The binder covered a patch on a FIST domain-containing protein from Pseudomonadota, where a helix and its neighboring loops presented alanine, leucine, isoleucine and proline side chains, bordered by glutamates, histidines and an arginine.

The target sequence, possibly a single domain of the protein, was: MLHTTLISPHPETPTFLLTCTHTLQRTVIDPIHPAAVQDALGSQHLDLILLTAATELTLAAAEILHHRTGAPVLASNTLNETALPVARYLTDGEVVGLGPLAQTIYIPEGDIMCYALGSEGLLFTGPLFAGGATKHKANRTAIAKLGILPPDTTTHGGSTQGLPLGPLLEK

The starting design, a 75-residue minibinder with two helices, was: SRLERMFERLEKRMKRLLKRKEEHMKELSKKLKKSGLSPEEKREILKKLEKKFDEMEKQFEEFRKELDELEEEER

The predicted pose of the binder on its target:
């Protein structure tokens, strides 16, 4: 079971801290304030940093957080000219262990890597739905790839924190 | 050193941000001249965009402070 905590709100890349309640593995998705992540961790270990989007903000924050914590950074293999020491580049349809297993879902429109946790009913989408559902009705790749997930999947990302997936995919 | 490379990367990201701000503000100003919107509406739109960039600039100054702290810790 994953416990999900919103660390830093943001209209496009909110920061989430994930804790596996069985293994105590801790994963951060889309850091934007390294100090806020460290405050939430206290003395606890950070095991992984995941990026849904490689922005100037997430890349800078991930680099600082990696330096402070030693946590490896995982990101899409589509990153061009990154100065960040990415431990593993991810492709579409890969599996990443967060305790529970996450499956990667790459959305070329916007260069976004989503992370789906089927056993938890969770999906992390970063900026994919930023600005609300009406601004994203035309994304055919998201409909095709994410539409196979249960419509009651809890979706976390910009403008979509804790929302069911089904309505987000509708026109 | 590693910290020196981190400072260099941060400076490059800040420069890109400032260049993008300049280009976006210029493009938006041109569109607003043609828009038929009131002067007050134009001012509010430009103010929102400027505020968005100001927030990003503050964030990068916070990153700079974090790197300064790391440098002091590792001296």
């Amino acid at each position: 079971m994953l416990h999900t905590t919103l660390i830093s709100p943001h209209p496009e890349t909110p920061t989430f801290l994930l804790t596996c309640t069985h293994t105590l593995q801790r994963t951060v998705i889309d850091p934007i304030h390294p100090a806020a992540v460290q405050d939430a961790l206290g003395s606890q270990h950070l095991d992984l940093i995941l990026l849904t989007a490689a922005t100037e903000l997430t890349l800078a924050a991930a680099e600082i957080l990696h330096h402070r914590t030693g946590a490896p950074v995982l990101a899409s293999n589509t990153l061009n000219e990154t100065a960040l020491p990415v431990a593993r580049y991810l492709t579409d349809g890969e599996v990443v262990g967060l305790g529970p297993l996450a499956q990667t879902i790459y959305i070329p429109e916007g260069d976004i890597m989503c992370y789906a946790l089927g056993s938890e009913g969770l999906l992390f989408t970063g900026p994919l739905f930023a600005g609300g559902a009406t601004k994203h009705k035309a994304n055919r790749t998201a409909i095709a790839k994410l539409g196979i997930l249960p419509p009651d999947t809890t979706t976390h990302g910009g403008s979509t924190q804790g929302l069911p997936l089904g309505p987000l995919l509708e026109k | 050193s590693r910290l020196e490379r981190m400072f260099e990367r941060l400076e490059k990201r800040m420069k890109r941000l400032l260049k993008r701000k300049e280009e976006h503000m210029k493009e938006l100003s041109k569109k607003l001249k043609k828009s038929g919107l009131s002067p007050e509406e134009k001012r509010e739109i430009l103010k929102k965009l400027e505020k968005k960039f100001d927030e990003m600039e503050k964030q990068f100054e916070e990153f700079r402070k974090e790197l300064d702290e790391l440098e002091e810790e590792e001296r």

All structures and mutation effects described here came from computation, and none was measured by experiment.

The first design carried Gln59→Glu, which was predicted to weaken binding greatly. On the binder's second helix, Gln59 had hydrogen-bonded to target His33 and the backbone of Ile32 while resting against Leu57. The mutant could not be placed reliably, so its contacts were unknown. A negative charge may have been poorly tolerated at this partly nonpolar site. The starting design remained the running best.

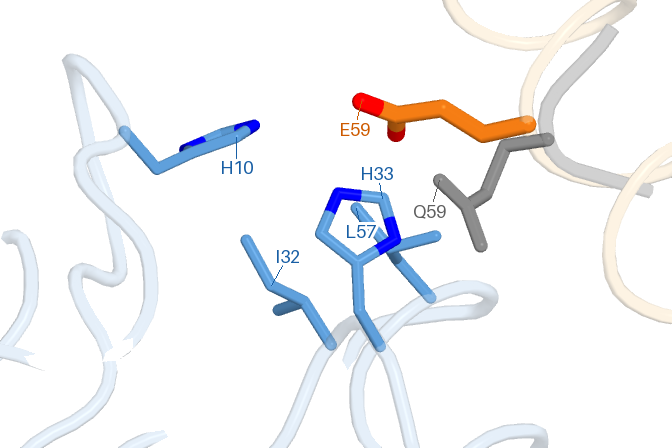
Gln59→Glu is shown with the old side chain in gray, the new one in orange, and target His10, Ile32, His33 and Leu57 in blue. Dashes in these pictures mark polar contacts in a single prediction; a bond that most other predictions lack is treated as absent in the text.

Phe63→Leu was computed to be favorable and became the running best. From the second helix, the phenylalanine had touched target Ile32, Pro34, Leu57, Ala60, Ala61 and Ile64. Leucine gave up Ile32 and Leu57 but kept the rest. Binder Gln59 lost its hydrogen bonds, while binder Glu66 gained packing against target Ala35. The contacts alone did not explain the gain, though leucine may have fitted this hydrophobic surface more comfortably than a rigid ring.

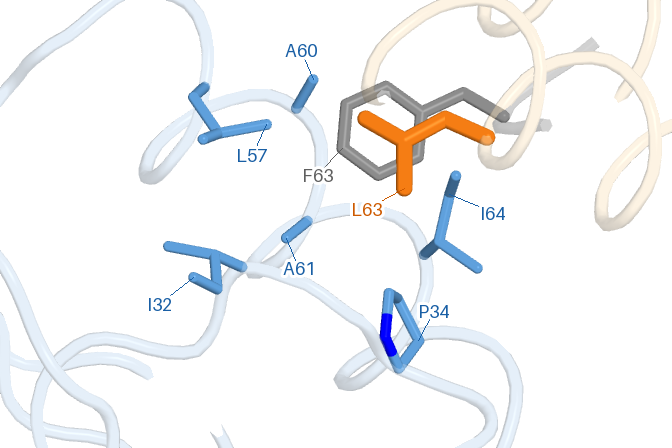
Phe63→Leu is shown among target Ile32, Pro34, Leu57, Ala60, Ala61 and Ile64.

Met56→Asp was expected to enhance affinity and was carried forward. The methionine, also on the second helix, had made no lasting contact, whereas aspartate hydrogen-bonded to His10 in a target loop. A short carboxylate is a natural partner for a histidine donor, which probably accounted for the benefit. Binder Gln59 also regained its bond to the backbone of target Ile32, and binder Lys52 settled against target Pro11.

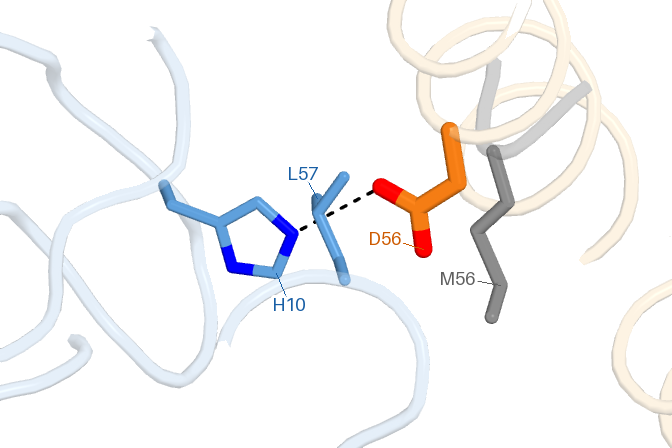
Met56→Asp is shown beside target His10 and Leu57.

Arg16→Ala left predicted affinity about the same and was not kept. On the first helix, alanine still touched target Glu56, but the arginine's salt bridge to it disappeared, as did the one from binder Arg13. These ion pairs may have added little net stability, as is common where water competes for the charges.

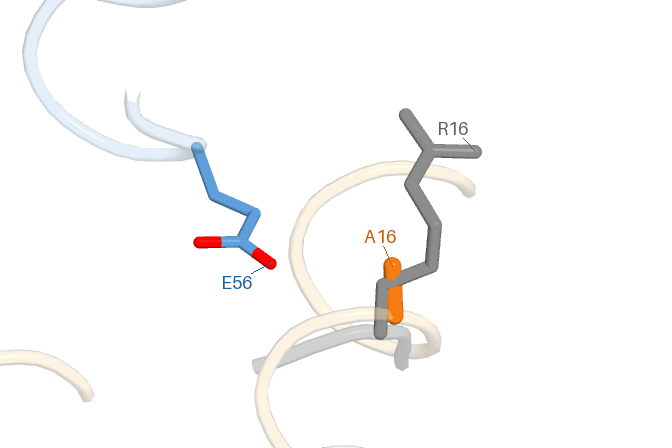
Arg16→Ala is shown beside target Glu56.

For Gln59→Ile, the predicted effect was neutral, and the running best stood. Isoleucine gave up the hydrogen bond to the backbone of target Ile32 and instead lay against that residue, His33 and Leu57. Binder Glu62 picked up a hydrogen bond to target His33. These new contacts apparently made up for the lost bond.

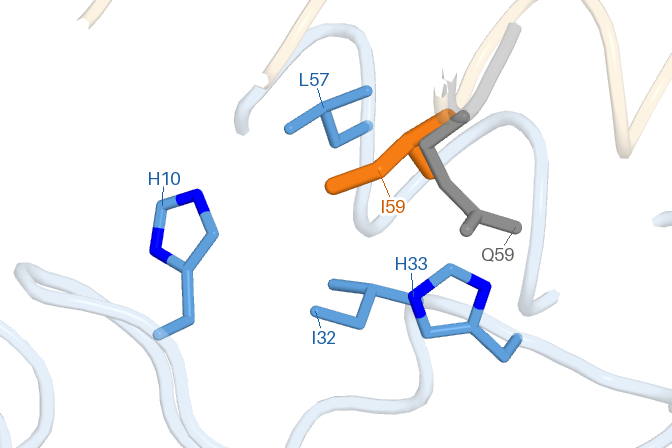
Gln59→Ile is shown with target His10, Ile32, His33 and Leu57.

Arg13→Gln was predicted to destabilize the complex and was dropped. From the first helix, arginine had stretched across target Glu56, Leu59 and Ala60 and formed salt bridges with Glu56 and Glu81. Glutamine retained only the packing on Glu56, and binder Phe60 and Leu63 both lost touch with target Ala60. Both length and positive charge probably mattered along this acidic edge.

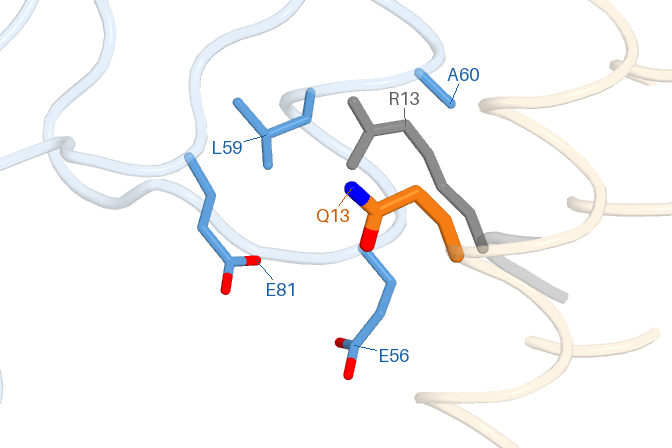
Arg13→Gln is shown with target Glu56, Leu59, Ala60 and Glu81.

The design with Phe60→Met was predicted to strengthen binding and took over as the running best. This second-helix phenylalanine had contacted target Glu56, Leu57 and Ala60. Methionine kept the two nonpolar partners, and binder Leu63 recovered its contact with target Ala61. A slimmer, flexible side chain may have let the helix seat more snugly.

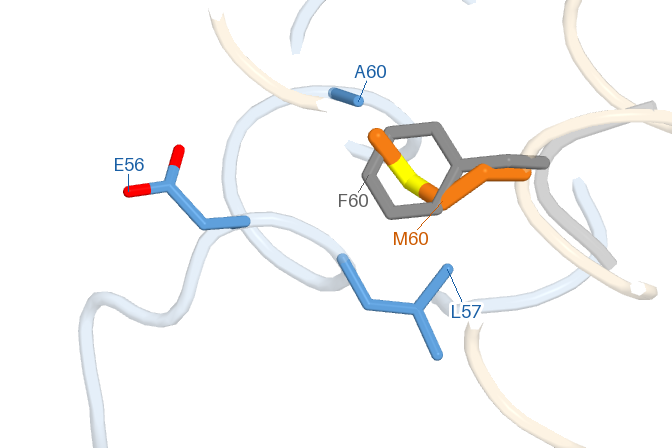
Phe60→Met is shown against target Glu56, Leu57 and Ala60.

Glu23→Lys made no appreciable difference to predicted binding and was left out. Neither side chain at this first-helix position engaged the target steadily, so the charge reversal presumably had little to act on.

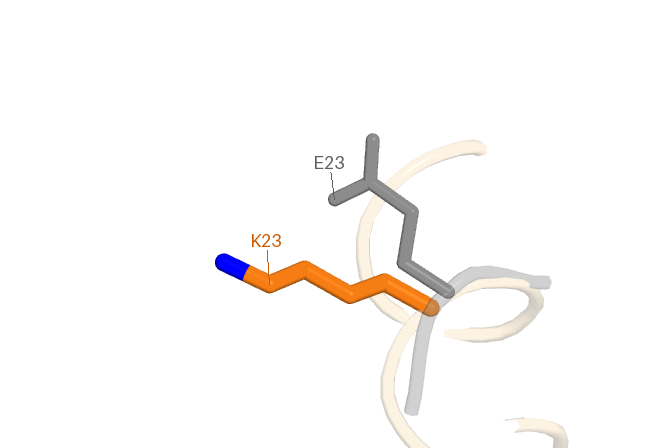
Glu23→Lys is shown with no target residue near enough to draw.

Together, Arg16→Ala + Asp56→Tyr were computed to be unfavorable, and neither was adopted. Alanine lost the salt bridge to target Glu56 and only grazed it. Tyrosine exchanged aspartate's hydrogen bond to target His10 for one to Glu12, and leaned on His10, Glu12 and Leu57, while binder Gln59 lost its backbone bond to target Ile32. Because Arg16→Ala alone had been neutral in an earlier background, tyrosine was the likelier cause despite its added contacts.

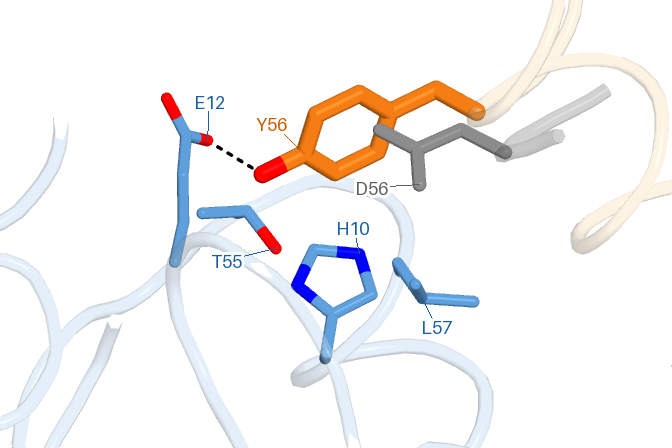
Asp56→Tyr is shown with target His10, Glu12, Thr55 and Leu57.

The predicted effect of Leu10→His + His24→Glu was positive, and both first-helix mutations entered the running best. At binder position 10, histidine merely brushed target Ala60, as leucine had. Position 24, previously without a steady partner, now put a negative charge near target Glu12, which would ordinarily repel. Binder Leu17 and Lys52 gained contacts with target Glu56 and Pro11, respectively, while binder Arg13 lost its bridge to target Glu56 and binder Glu66 let go of target Ala35. These shifts offered no clear explanation, and neither mutation could be credited alone.

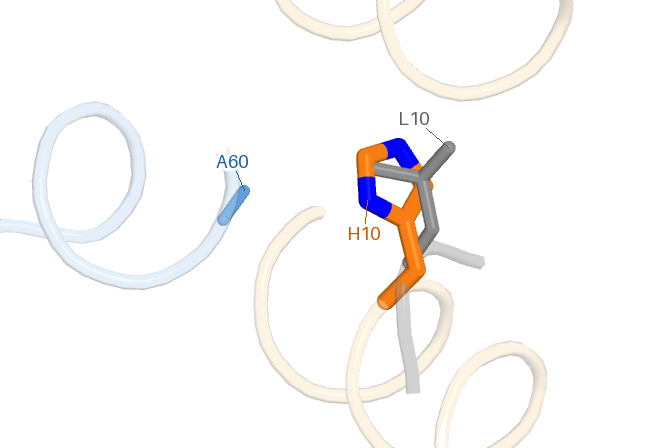
Leu10→His is shown near target Ala60.

Arg2→Pro + Gln59→Glu was expected to reduce affinity and was set aside. Proline, near the start of the first helix, removed a glancing contact with target His67. Glutamate kept a hydrogen bond to target His33 and packing on Leu57, but lost the bond to the Ile32 backbone, plausibly because a carboxylate lacks the amide's donor. The result agreed with the earlier Gln59→Glu design, although proline could have contributed.

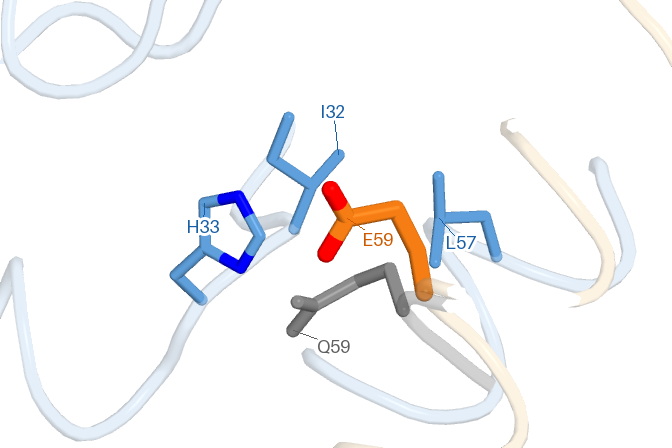
Gln59→Glu is shown with target Ile32, His33 and Leu57.

Met60→Trp was predicted to destabilize the complex severely, so methionine stayed. Tryptophan still touched target Glu56 and Ala60 but lost Leu57, and binder Leu63 came away from target Ala60. Renewed contacts between binder Glu66 and target Ala35 did not compensate. With methionine also preferred to phenylalanine, the site seemed to have little room for bulky rings.

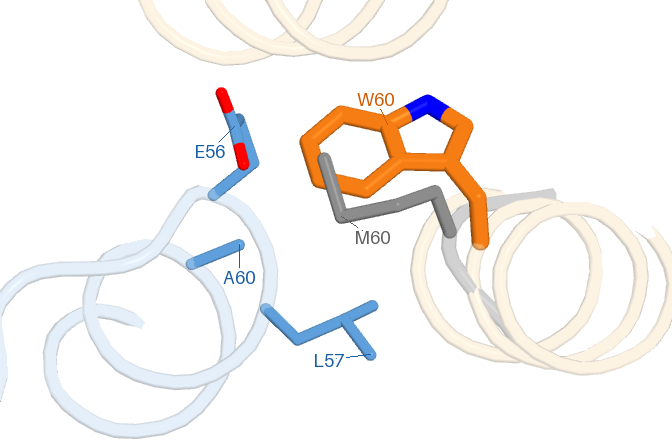
Met60→Trp is shown against target Glu56, Leu57 and Ala60.

On its own, Asp56→Tyr was computed to be strongly unfavorable and was discarded. Aspartate had hydrogen-bonded to target His10, but no dependable bound arrangement emerged for the mutant, leaving the structural cause uncertain. The outcome supported the inference that tyrosine had been the liability when paired with Arg16→Ala.

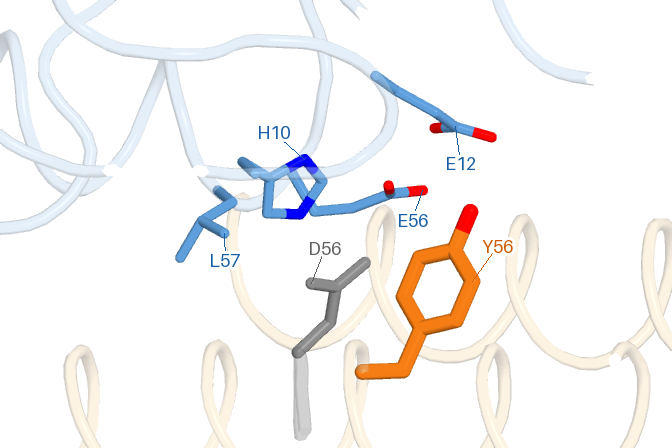
Asp56→Tyr is overlaid on the earlier design's pose, with target His10, Glu12, Glu56 and Leu57.

For Met6→Phe + Leu63→Val, the predicted effect was negative, and the running best was unchanged. On the first helix, phenylalanine kept methionine's contacts with target Glu63 and His67 but lost Ile64. Valine only skimmed the patch around target Pro34, Ala60 and Ile64 that leucine had covered, and binder Glu66 and Glu69 lost their salt bridges to target Arg68. Valine may have been too short, but the two mutations were not tested separately.

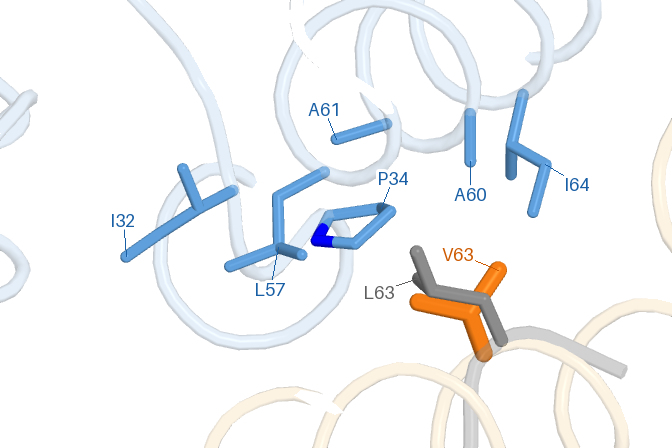
Leu63→Val is shown among target Ile32, Pro34, Leu57, Ala60, Ala61 and Ile64.

Leu17→Met was computed to be neutral and was not retained. Both side chains reached from the first helix to target Glu56, suggesting that either offered enough nonpolar surface there.

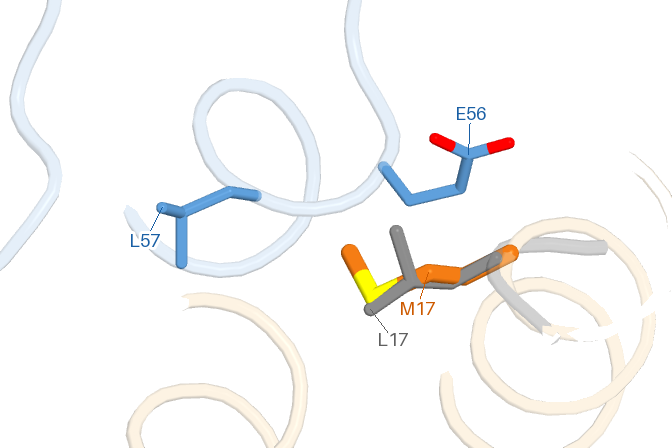
Leu17→Met is shown beside target Glu56 and Leu57.

With Leu3→Phe, expected affinity was essentially unchanged, and leucine remained. Either residue made only marginal contact with target His67, so the ring apparently found little to engage from this end of the first helix.

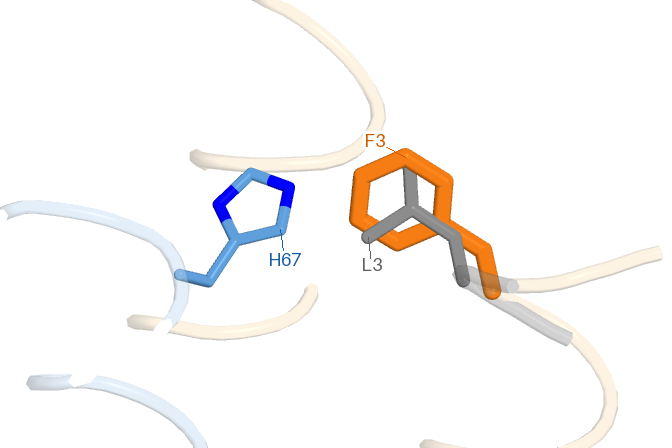
Leu3→Phe is shown near target His67.

The best design overall carried Leu10→His + His24→Glu + Met56→Asp + Phe60→Met + Phe63→Leu. It was predicted to bind far more strongly than the starting design, and its interface was modelled with confidence.

Its sequence was: SRLERMFERHEKRMKRLLKRKEEEMKELSKKLKKSGLSPEEKREILKKLEKKFDEDEKQMEELRKELDELEEEER

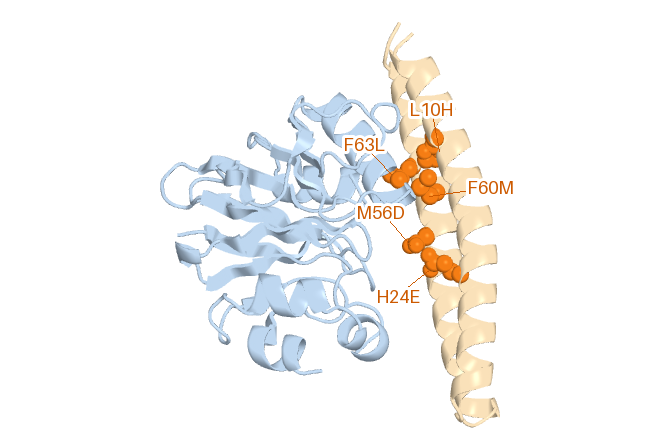
The whole final complex is shown with the target in pale blue, the binder in pale orange, and side chains that differ from the start as orange spheres.

The predictions favored a core of medium-sized, nonaromatic side chains, with binder Met60 on target Leu57 and Ala60, and binder Leu63 on target Pro34, Ala60, Ala61 and Ile64. Binder Met6, Leu67 and Leu70 extended the packing along the target helix. Beside this core, the predictions preferred a short hydrogen-bond acceptor, aspartate, at binder position 56, facing target His10, and an uncharged residue, glutamine or isoleucine, at binder position 59. On the acidic edge, the long, positive binder Arg13 was worth keeping, whereas Arg16 was dispensable. Binder Glu66 and Glu69 paired with target Arg68, though neither was tested directly, and binder His10 and Glu24 were supported only as a pair. In the binder, the predictions argued against aromatic rings at positions 56, 60 and 63, glutamate at 59, glutamine at 13 and, less certainly, a side chain as short as valine at 63.